# Side-chain swaps in an antibody Fv against a DUF2384 protein

The target was a DUF2384 domain-containing protein from an unclassified Arthrobacter, possibly a single domain of it.

Target sequence: MSDGPEVIAQRLLTLLGDDVVAALLDVSTGEPGRWAIGQEVPNEEYLVKLADLDTLAGHLRTAFTPAQARLWLEGHDAHLNDRPIDVYRREGSAAVIEAIRAHEQGAFA

Starting Fv, with heavy (H:) and light (L:) chains each numbered sequentially: VH: QVQLKESGPGLVAPSQSLSITCTVSGFSLTRYAVHWVRQPPGKGLEWLGVINIRGKEQYNSALMSRLSINRDNSKSQVFLKLNSLQTDDTAIYYCARPSKSHGSSFSYWGQGTLVTVSA VL: DIQMTQSPASLSASVGETVTITCRASENVYDELAWYQHKQGKSPQLLVYNANKLAEGVPSRFSGSGSGTQFSLKINSLQPEDFGSYYCQHLYYPVDTFGGGTKLEIK

A model of the two together, with the target as the first chain:
Amino acid sequence: MSDGPEVIAQRLLTLLGDDVVAALLDVSTGEPGRWAIGQEVPNEEYLVKLADLDTLAGHLRTAFTPAQARLWLEGHDAHLNDRPIDVYRREGSAAVIEAIRAHEQGAFA
Amino acid sequence: QVQLKESGPGLVAPSQSLSITCTVSGFSLTRYAVHWVRQPPGKGLEWLGVINIRGKEQYNSALMSRLSINRDNSKSQVFLKLNSLQTDDTAIYYCARPSKSHGSSFSYWGQGTLVTVSA
Amino acid sequence: DIQMTQSPASLSASVGETVTITCRASENVYDELAWYQHKQGKSPQLLVYNANKLAEGVPSRFSGSGSGTQFSLKINSLQPEDFGSYYCQHLYYPVDTFGGGTKLEIK
């Protein structure tokens, strides 16, 4: 049914790159890449975090190019009054997804 | 109790092939990659390659034309094969496994097996 | 493959002294750097992982630092059991490489 951690990690790295994925998950920079090529298996906690981040990545792909997504995550967002990457680390995907939707609506206004 | 143990031929003639078996216990080859490292006499450690949890290999590019790594999950064994041996392939050969708690660093090593390539 | 240049190749020091060994990567390996101690007749032992994190059971006189392409291992207050060889290793996938090693001799 769902993609395994290797496929999820590969997808995330393609969109966001090593630095950003590792920062979002609060792991060492090489860890998502090692998951992506099967040199390591994420533990249960990180399987859940990967799935959650993959949900966010789906929304990022809809709203941004890869370059824009990386810049947006690391910059200051007015809806969040914070950096999306920092909000994600604290609260997970839900608040960040809401901010993406606000960004899309504001672009139209 | 994670353990790795290398078993090799000891002495091999030049131009022949080297085969070394790493027998593991305390973990599954579908859960951890296994790496190969060697140390020639009087020289440093040299990483040779890895077989990942899906059975796919990556090799040191200097040796990749002569190396192959295979495994048999049901026997808990990983195999190193090095073809076209030369005398400078003489080394202690190790297999090693990453630690989950220390990322990809090698916390578990076999005791090593000496292979001498000599006419 | 990323090349690791380790220096010095050999080093002599007295018990109680502090020594520093360095390692340079040819490309950015971030913090994916480990240090090993290797004594003759034994398997290598992990000392430091992720550049600056001490492995379990390793005395606090060992410490690692650095990121990117420049890394150091520091051994404070050398003890007789610290003689041997030391290796850095980058672990930034997919291919690993070791530094050339440093032989530490106690005077």
């Amino acid at each position: 049914m769902s993609d395994g951690p290797e496929v999820i990690a590969q997808r995330l790295l393609t969109l966001l790159g090593d630095d950003v994925v590792a920062a979002l998950l609060d792991v060492s920079t090489g860890e998502p890449g090692r998951w992506a090529i099967g040199q390591e298996v994420p533990n249960e906690e990180y399987l859940v975090k990967l799935a959650d981040l993959d949900t966010l990545a789906g929304h990022l792909r809809t709203a941004f190019t890869p370059a824009q997504a990386r810049l947006w995550l690391e910059g200051h967002d007015a809806h969040l009054n914070d950096r999306p990457i920092d909000v994600y680390r604290r609260e997970g995907s839900a608040a960040v997804i809401e901010a993406i939707r606000a960004h899309e609506q504001g672009a139209f206004a | 109790q994670v353990q790795l143990k290398e078993s090799g031929p000891g002495l091999v003639a030049p131009s022949q092939s080297l085969s070394i078996t790493c027998t593991v216990s305390g973990f599954s080859l579908t859960r951890y990659a296994v790496h190969w490292v060697r140390q020639p006499p009087g020289k440093g450690l040299e990483w040779l390659g890895v077989i990942n949890i899906r059975g796919k290999e990556q090799y040191n590019s200097a040796l990749m034309s002569r190396l192959s790594i295979n495994r048999d999950n049901s026997k808990s064994q990983v195999f190193l094969k090095l073809n076209s041996l030369q005398t400078d392939d003489t080394a202690i050969y190790y297999c090693a496994r990453p630690s989950k708690s220390h990322g990809s660093s090698f916390s578990y090593w076999g005791q090593g097996t000496l292979v001498t390539v000599s006419a | 493959d990323i090349q690791m240049t380790q220096s010095p190749a050999s080093l002599s020091a007295s018990v109680g002294e502090t020594v520093t060994i360095t390692c340079r990567a040819s490309e950015n390996v971030y913090d994916e750097l480990a240090w090993y101690q290797h004594k003759q007749g034994k398997s290598p032992q992990l000392l430091v992982y992720n550049a600056n994190k001490l492995a379990e059971g390793v005395p606090s006189r060992f410490s690692g630092s650095g990121s990117g392409t420049q890394f150091s291992l520091k051994i404070n207050s050398l003890q007789p059991e610290d003689f041997g060889s030391y290796y850095c290793q980058h672990l930034y996938y997919p291919v690993d490489t070791f530094g050339g090693g440093t032989k530490l001799e106690i005077k």

All structures and outcomes here were computed, with a prediction rather than an experiment deciding each verdict.

## 1. L:Tyr92Asn

In the starting design, L:Tyr92 of CDR-L3 hydrogen-bonded to the target's Asp18 and lay against Thr29 and Gly30. Replacing it with asparagine was predicted to be strongly deleterious.

The variant could not be placed on the target with confidence. Asparagine can form hydrogen bonds, but it probably lacked both the reach to Asp18 and the flat surface needed to cover Gly30. The tyrosine stayed.

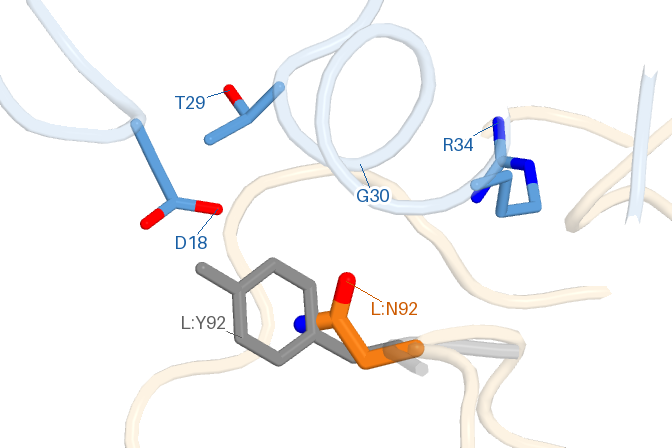
L:Tyr92Asn beside target Asp18, Thr29, Gly30 and Arg34, with the old side chain in gray, the new one in orange and target residues in blue. Throughout, dashed lines are the polar contacts of just the one model drawn; the text counts only contacts that most of the models share.

## 2. L:Asp96Tyr

L:Asp96, further along CDR-L3, had no consistent contact with the target. With tyrosine in its place, predicted affinity increased, and this variant became the best design so far.

The new side chain rested against the target's loop residue Gln39 and hydrogen-bonded to it. The likely explanation is that a longer, neutral side chain with a polar tip reached a partner that the short, charged aspartate had missed.

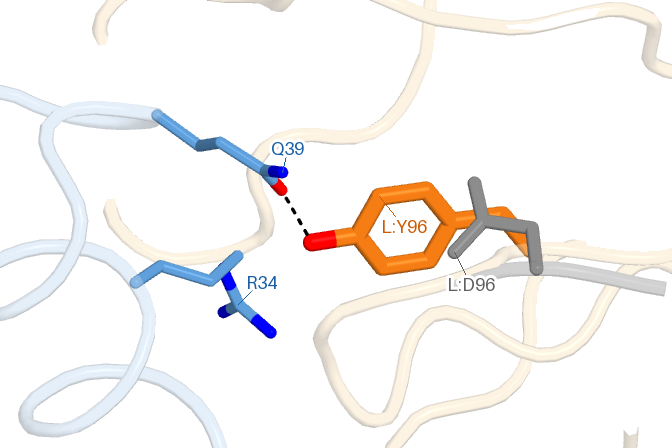
L:Asp96Tyr with target Arg34 and Gln39.

## 3. H:Asn52Leu

This swap put leucine at H:Asn52 in CDR-H2, which hydrogen-bonded to the backbone of target Ile37 and sat against Gly38 and Gln39. The variant was a far poorer predicted binder than the best design so far and was dropped.

No reliable binding mode emerged. Leucine is somewhat bulkier than asparagine and entirely nonpolar, so it may have crowded this stretch of target backbone while offering nothing to its polar groups.

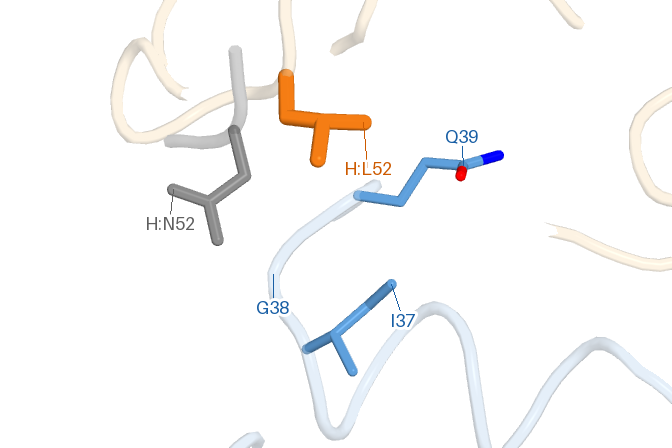
H:Asn52Leu with target Ile37, Gly38 and Gln39.

## 4. L:Tyr96Gln

The recently introduced L:Tyr96, which both touched and hydrogen-bonded to target Gln39, was exchanged for glutamine. The swap was predicted to be neutral, so tyrosine was retained.

Glutamine kept a hydrogen bond to Gln39 but gave up the packing. That suggests the useful feature here was a polar group able to reach Gln39, with the aromatic ring being optional.

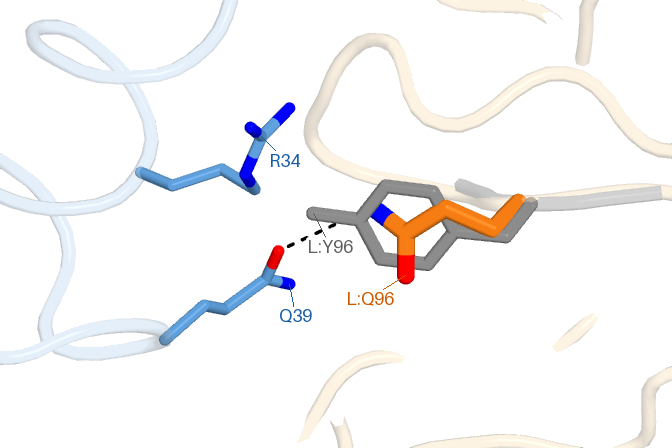
L:Tyr96Gln with target Arg34 and Gln39.

## 5. L:Tyr30Lys

In the best design so far, L:Tyr30 of CDR-L1 leaned on the target's Thr29. Lysine at this position was heavily disfavored by the calculation and was not kept.

The model of the complex became uncertain. A positive charge might seem a good match for the target's nearby Asp18 and Asp19, but a flexible lysine apparently could not stand in for a broad, rigid ring. The modest contact with Thr29 does not by itself explain so large a loss.

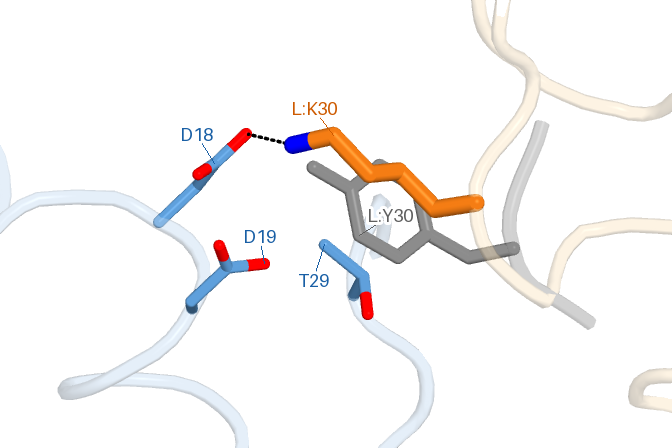
L:Tyr30Lys with target Asp18, Asp19 and Thr29.

## 6. L:Tyr93Ile

L:Tyr93 in CDR-L3 hydrogen-bonded to target Asp18 and nestled among Asp18, Gly33 and Ile37, all helical residues. Changing it to isoleucine gave a variant far inferior by the score, and the swap was discarded.

There was no dependable pose to inspect. A glycine in a helix leaves a shallow hollow that a flat ring can fill. Isoleucine, though hydrophobic, is short and branched, so it probably fitted poorly over Gly33, and it had no hydroxyl for Asp18.

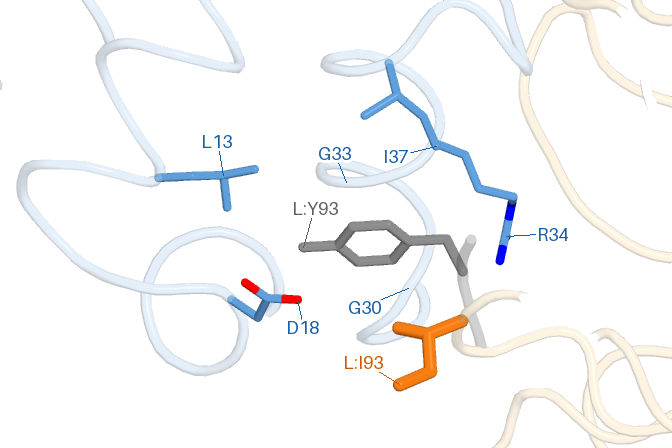
L:Tyr93Ile with target Leu13, Asp18, Gly30, Gly33, Arg34 and Ile37.

## 7. L:Tyr93Ser

The same L:Tyr93, spanning target Asp18, Gly33 and Ile37, was next replaced by serine. Predicted affinity decreased sharply, and tyrosine again remained.

This variant also failed to settle into a credible position. Serine has a hydroxyl, but holds it close to the backbone and offers little surface. Together, the isoleucine and serine results suggest that neither hydrophobicity nor a hydroxyl was enough without tyrosine's size and shape.

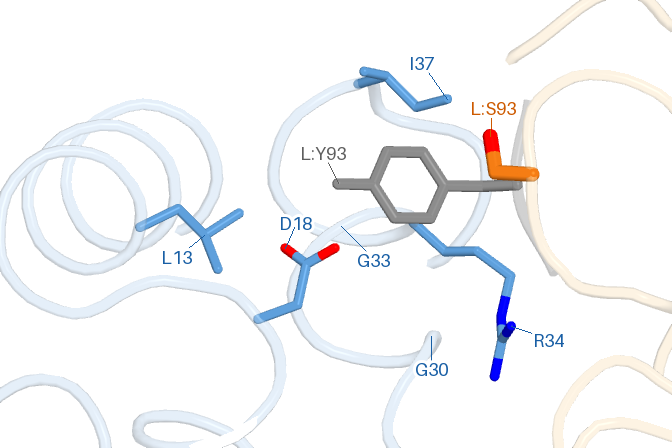
L:Tyr93Ser with target Leu13, Asp18, Gly30, Gly33, Arg34 and Ile37.

## 8. H:Ser104Gln

H:Ser104 in CDR-H3 touched the target's Arg34 and, in the best design so far, hydrogen-bonded to Glu40. The calculation disfavored a swap to glutamine, which was set aside.

Glutamine still touched Arg34 but made no bond to Glu40. Elsewhere, H:Ala33 lost contact with Gln39, and L:Glu32 lost its hydrogen bonds to Ser28 and the Thr29 backbone. Losses on both antibody chains suggest that the longer side chain nudged the target out of its seat.

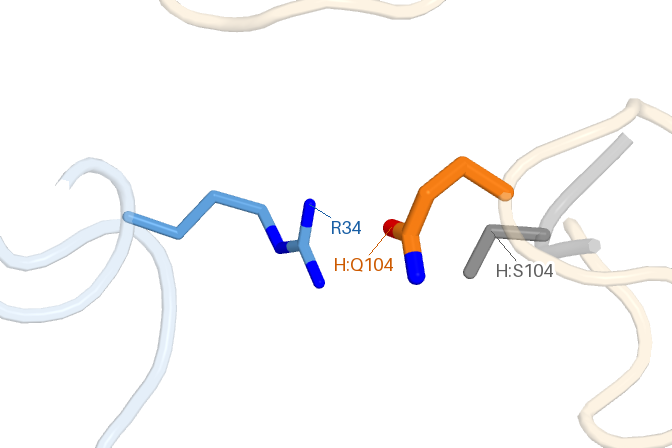
H:Ser104Gln with target Arg34.

## 9. L:Pro94Ile

L:Pro94 of CDR-L3 hydrogen-bonded through its backbone to target Gln39. An isoleucine here was predicted to be severely deleterious, leaving the best design so far unchanged.

The prediction gave no trustworthy arrangement of the partners. Any residue has a backbone carbonyl, so the bond itself did not require proline. More likely, proline's ring restrained the loop in a shape that presented this carbonyl and the neighboring L:Tyr92 and L:Tyr93 to the target.

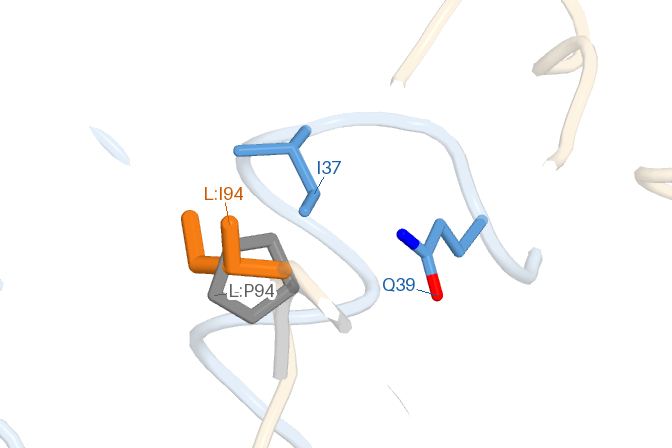
L:Pro94Ile with target Ile37 and Gln39.

## 10. L:Pro94Met

Methionine was also tried in place of L:Pro94, with its backbone link to target Gln39. The result was a much poorer predicted binder, and proline was kept.

Once more the docking was uncertain. Methionine is unbranched and flexible, so isoleucine's branching was probably not the whole problem. Both outcomes fit a need for proline's rigidity, its compactness, or both.

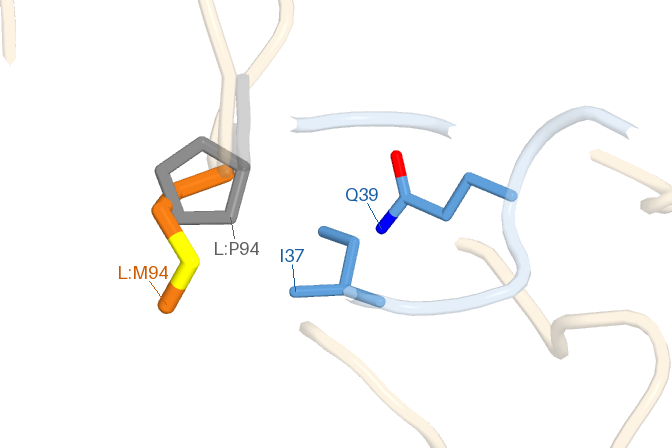
L:Pro94Met with target Ile37 and Gln39.

## 11. H:Ser104Trp

This variant placed tryptophan at H:Ser104, where serine touched target Arg34 and hydrogen-bonded to Glu40. By the score it was greatly inferior to the best design so far, and it went no further.

No convincing complex was obtained. An indole ring can stack favorably on arginine, but only if there is room. As with glutamine, the likely difficulty was added bulk in a tight space, here on a larger scale.

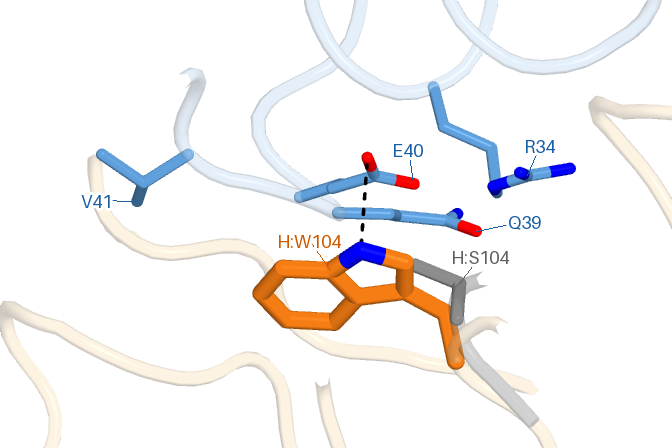
H:Ser104Trp with target Arg34, Gln39, Glu40 and Val41.

## 12. L:Asp31Glu

L:Asp31 in CDR-L1 only grazed the target's loop residues Ser28 and Thr29. Lengthening it to glutamate was predicted to be beneficial, and the variant took over as the best design so far.

Glutamate packed against Ser28 and hydrogen-bonded to both the backbone and the side chain of Thr29. A carboxylate suits the amide and hydroxyl donors of such a loop. The extra methylene may have eased the approach in this design, though one comparison could not show that the length was required.

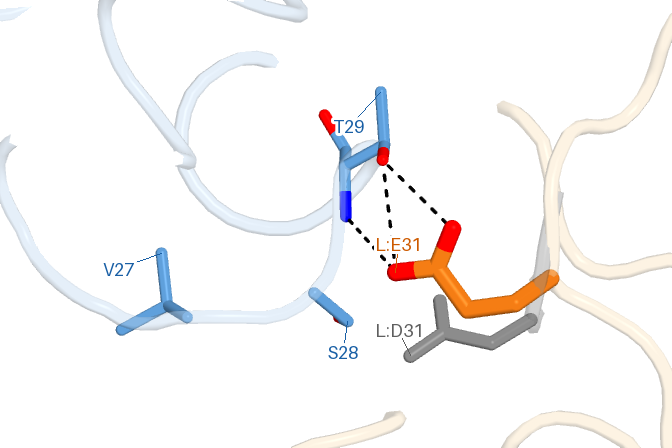
L:Asp31Glu with target Val27, Ser28 and Thr29.

## 13. L:Leu91Thr

L:Leu91 of CDR-L3 used its backbone to hydrogen-bond to target Arg34. The calculation favored threonine at this position, and the swap was carried forward alongside L:Tyr96 and L:Glu31.

The backbone bond persisted, while H:Ser104 lost the hydrogen bonds it had been making to Arg34 and Glu40. These contacts do not explain the gain. Possibly a smaller, more polar side chain was easier to accommodate near the charged arginine.

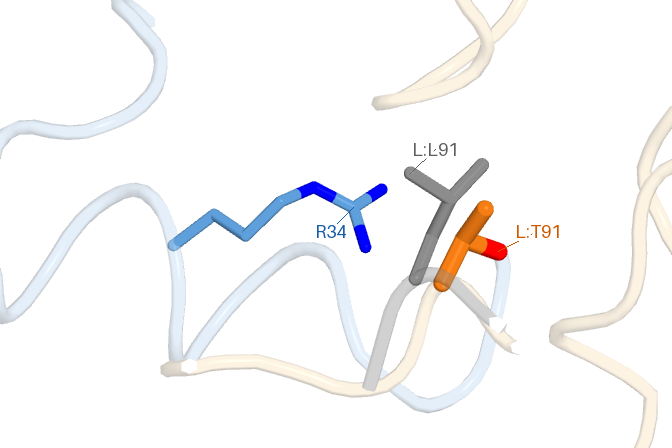
L:Leu91Thr with target Arg34.

## 14. L:Glu32Leu

L:Glu32 in CDR-L1 formed a salt bridge with target Arg34, hydrogen-bonded to Ser28 and the backbones of Thr29 and Gly30, and packed against Gly30. With leucine there, predicted affinity decreased steeply, so glutamate stayed.

Leucine merely brushed Thr29 and Gly30, and the adjacent L:Glu31 lost its hold on Ser28 and Thr29. H:Lys100 gained contacts with Glu40 and Val41, but these did not compensate. The carboxylate seems to have anchored CDR-L1 where the target's loop enters a helix, a job that a hydrocarbon side chain could not do.

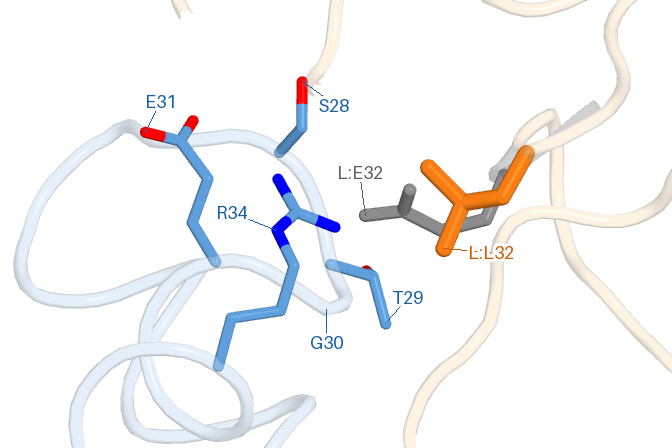
L:Glu32Leu with target Ser28, Thr29, Gly30, Glu31 and Arg34.

## 15. H:Ser104Val

By now H:Ser104 only rested against target Arg34, without its earlier hydrogen bonds. Swapping it for valine yielded a poorer predicted binder, which was not adopted.

Valine touched Arg34 just as serine had, so the contacts alone do not account for the decline. In light of the glutamine and tryptophan results, even its modest extra bulk was probably unwelcome.

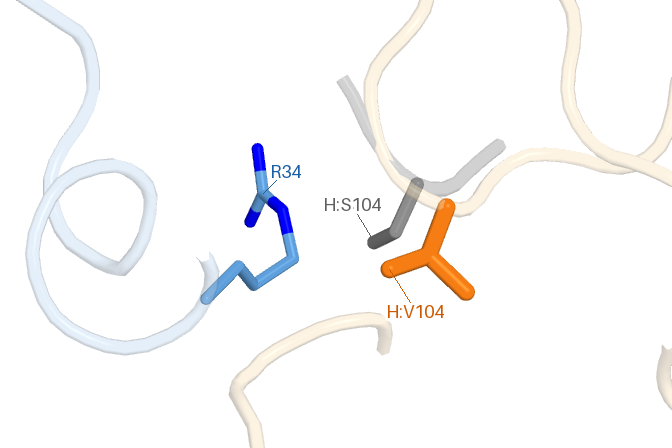
H:Ser104Val with target Arg34.

## 16. L:Glu31Asp

L:Glu31, packed on target Ser28 and hydrogen-bonded to Thr29, was returned to aspartate in the design that now carried L:Thr91. Predicted affinity was essentially unchanged, and glutamate remained in place.

Aspartate now made the same contacts as glutamate, including the bonds to the Thr29 backbone and side chain. Glutamate's earlier advantage therefore appears to have depended on context. L:Leu91Thr may have adjusted the fit enough for either acid to reach.

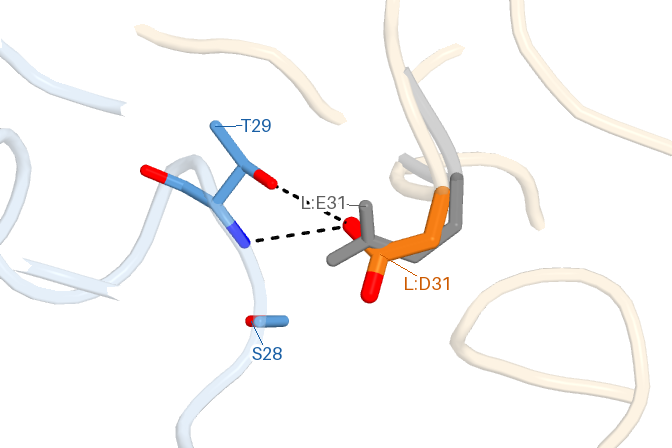
L:Glu31Asp with target Ser28 and Thr29.

## 17. H:Asn52Ser

Serine replaced H:Asn52, which still hydrogen-bonded to the backbone of target Ile37 and touched Gly38 and Gln39. The calculation showed no real preference, so asparagine was kept.

Serine retained only the contact with Gly38. The bond to Ile37 thus looked dispensable, which suggests that leucine's large penalty came from its bulk or nonpolar character rather than from losing that bond.

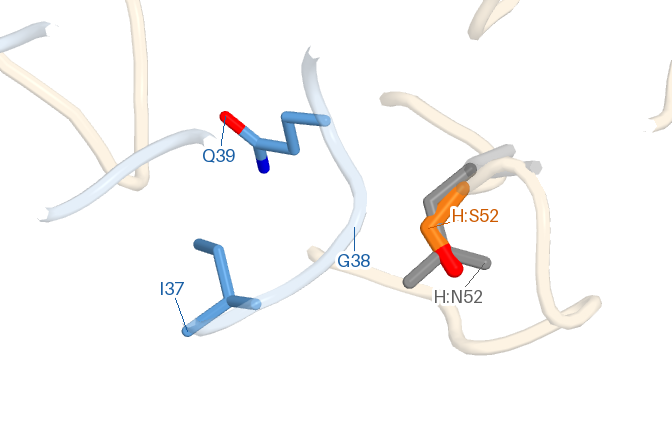
H:Asn52Ser with target Ile37, Gly38 and Gln39.

## 18. H:Ser104Gly

Changing H:Ser104 to glycine removed the side chain that lay against target Arg34. The variant was superior by the score and became the best design so far.

Glycine made only glancing contact with Arg34 and Glu40, so no new interaction explains the improvement. Since every larger residue tried here fared worse than serine, glycine probably relieved crowding around Arg34. It may also have let CDR-H3 adopt a more comfortable backbone shape.

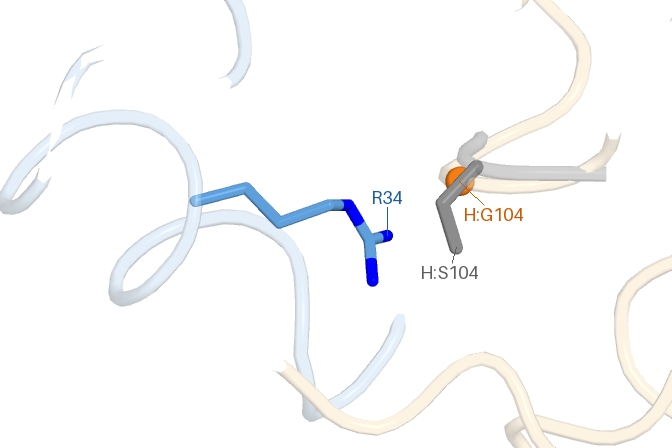
H:Ser104Gly with target Arg34.

## The resulting design

The best design overall combined L:Asp31Glu, L:Leu91Thr, L:Asp96Tyr and H:Ser104Gly. It was a far better predicted binder than the starting Fv, and its interface was modelled with confidence.

Final sequence: VH: QVQLKESGPGLVAPSQSLSITCTVSGFSLTRYAVHWVRQPPGKGLEWLGVINIRGKEQYNSALMSRLSINRDNSKSQVFLKLNSLQTDDTAIYYCARPSKSHGGSFSYWGQGTLVTVSA VL: DIQMTQSPASLSASVGETVTITCRASENVYEELAWYQHKQGKSPQLLVYNANKLAEGVPSRFSGSGSGTQFSLKINSLQPEDFGSYYCQHTYYPVYTFGGGTKLEIK

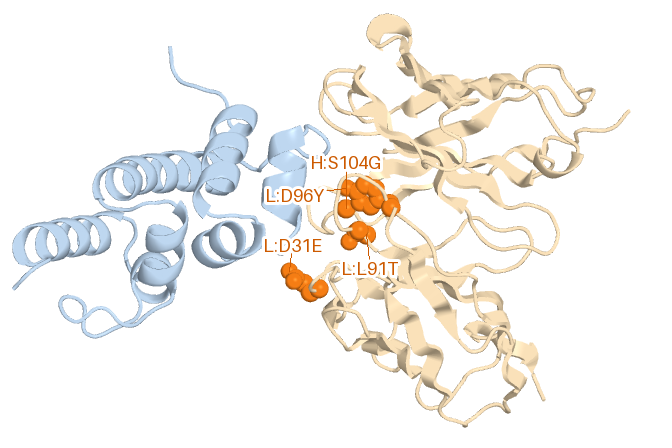
The whole final complex, with the target in pale blue, the binder in pale orange and the side chains that differ from the start as orange spheres.

## What this target wants from a binder

The predictions favored aromatic rings over the target surface formed by Asp18, Asp19, Thr29, Gly30, Gly33 and Ile37. L:Tyr92 and L:Tyr93 covered much of it while hydrogen-bonding to Asp18, and L:Tyr30 lay alongside. Every nonaromatic replacement tried was strongly disfavored, as was replacing L:Pro94, which probably shaped CDR-L3.

Along target Ser28 to Gly30, the calculation favored acidic side chains. L:Glu32 mattered greatly, linking this stretch to Arg34, while position L:31 ultimately accepted either glutamate or aspartate. Near Arg34, smaller residues were preferred: threonine over leucine at L:91, and glycine at H:104.

At target Gln39, a long, neutral hydrogen-bonding residue at L:96 was favored, with tyrosine and glutamine about equal. Beside Ile37 and Gly38, H:52 suited a small polar residue, asparagine or serine. The backbone bond from H:Ile53 to Gly38 and the salt bridge from H:Arg54 to Glu6 were also present in the final model, but no swap tested them.

The predictions argued against removing the original interface tyrosines or L:Pro94, putting leucine at L:32 or H:52, and adding bulk at H:104.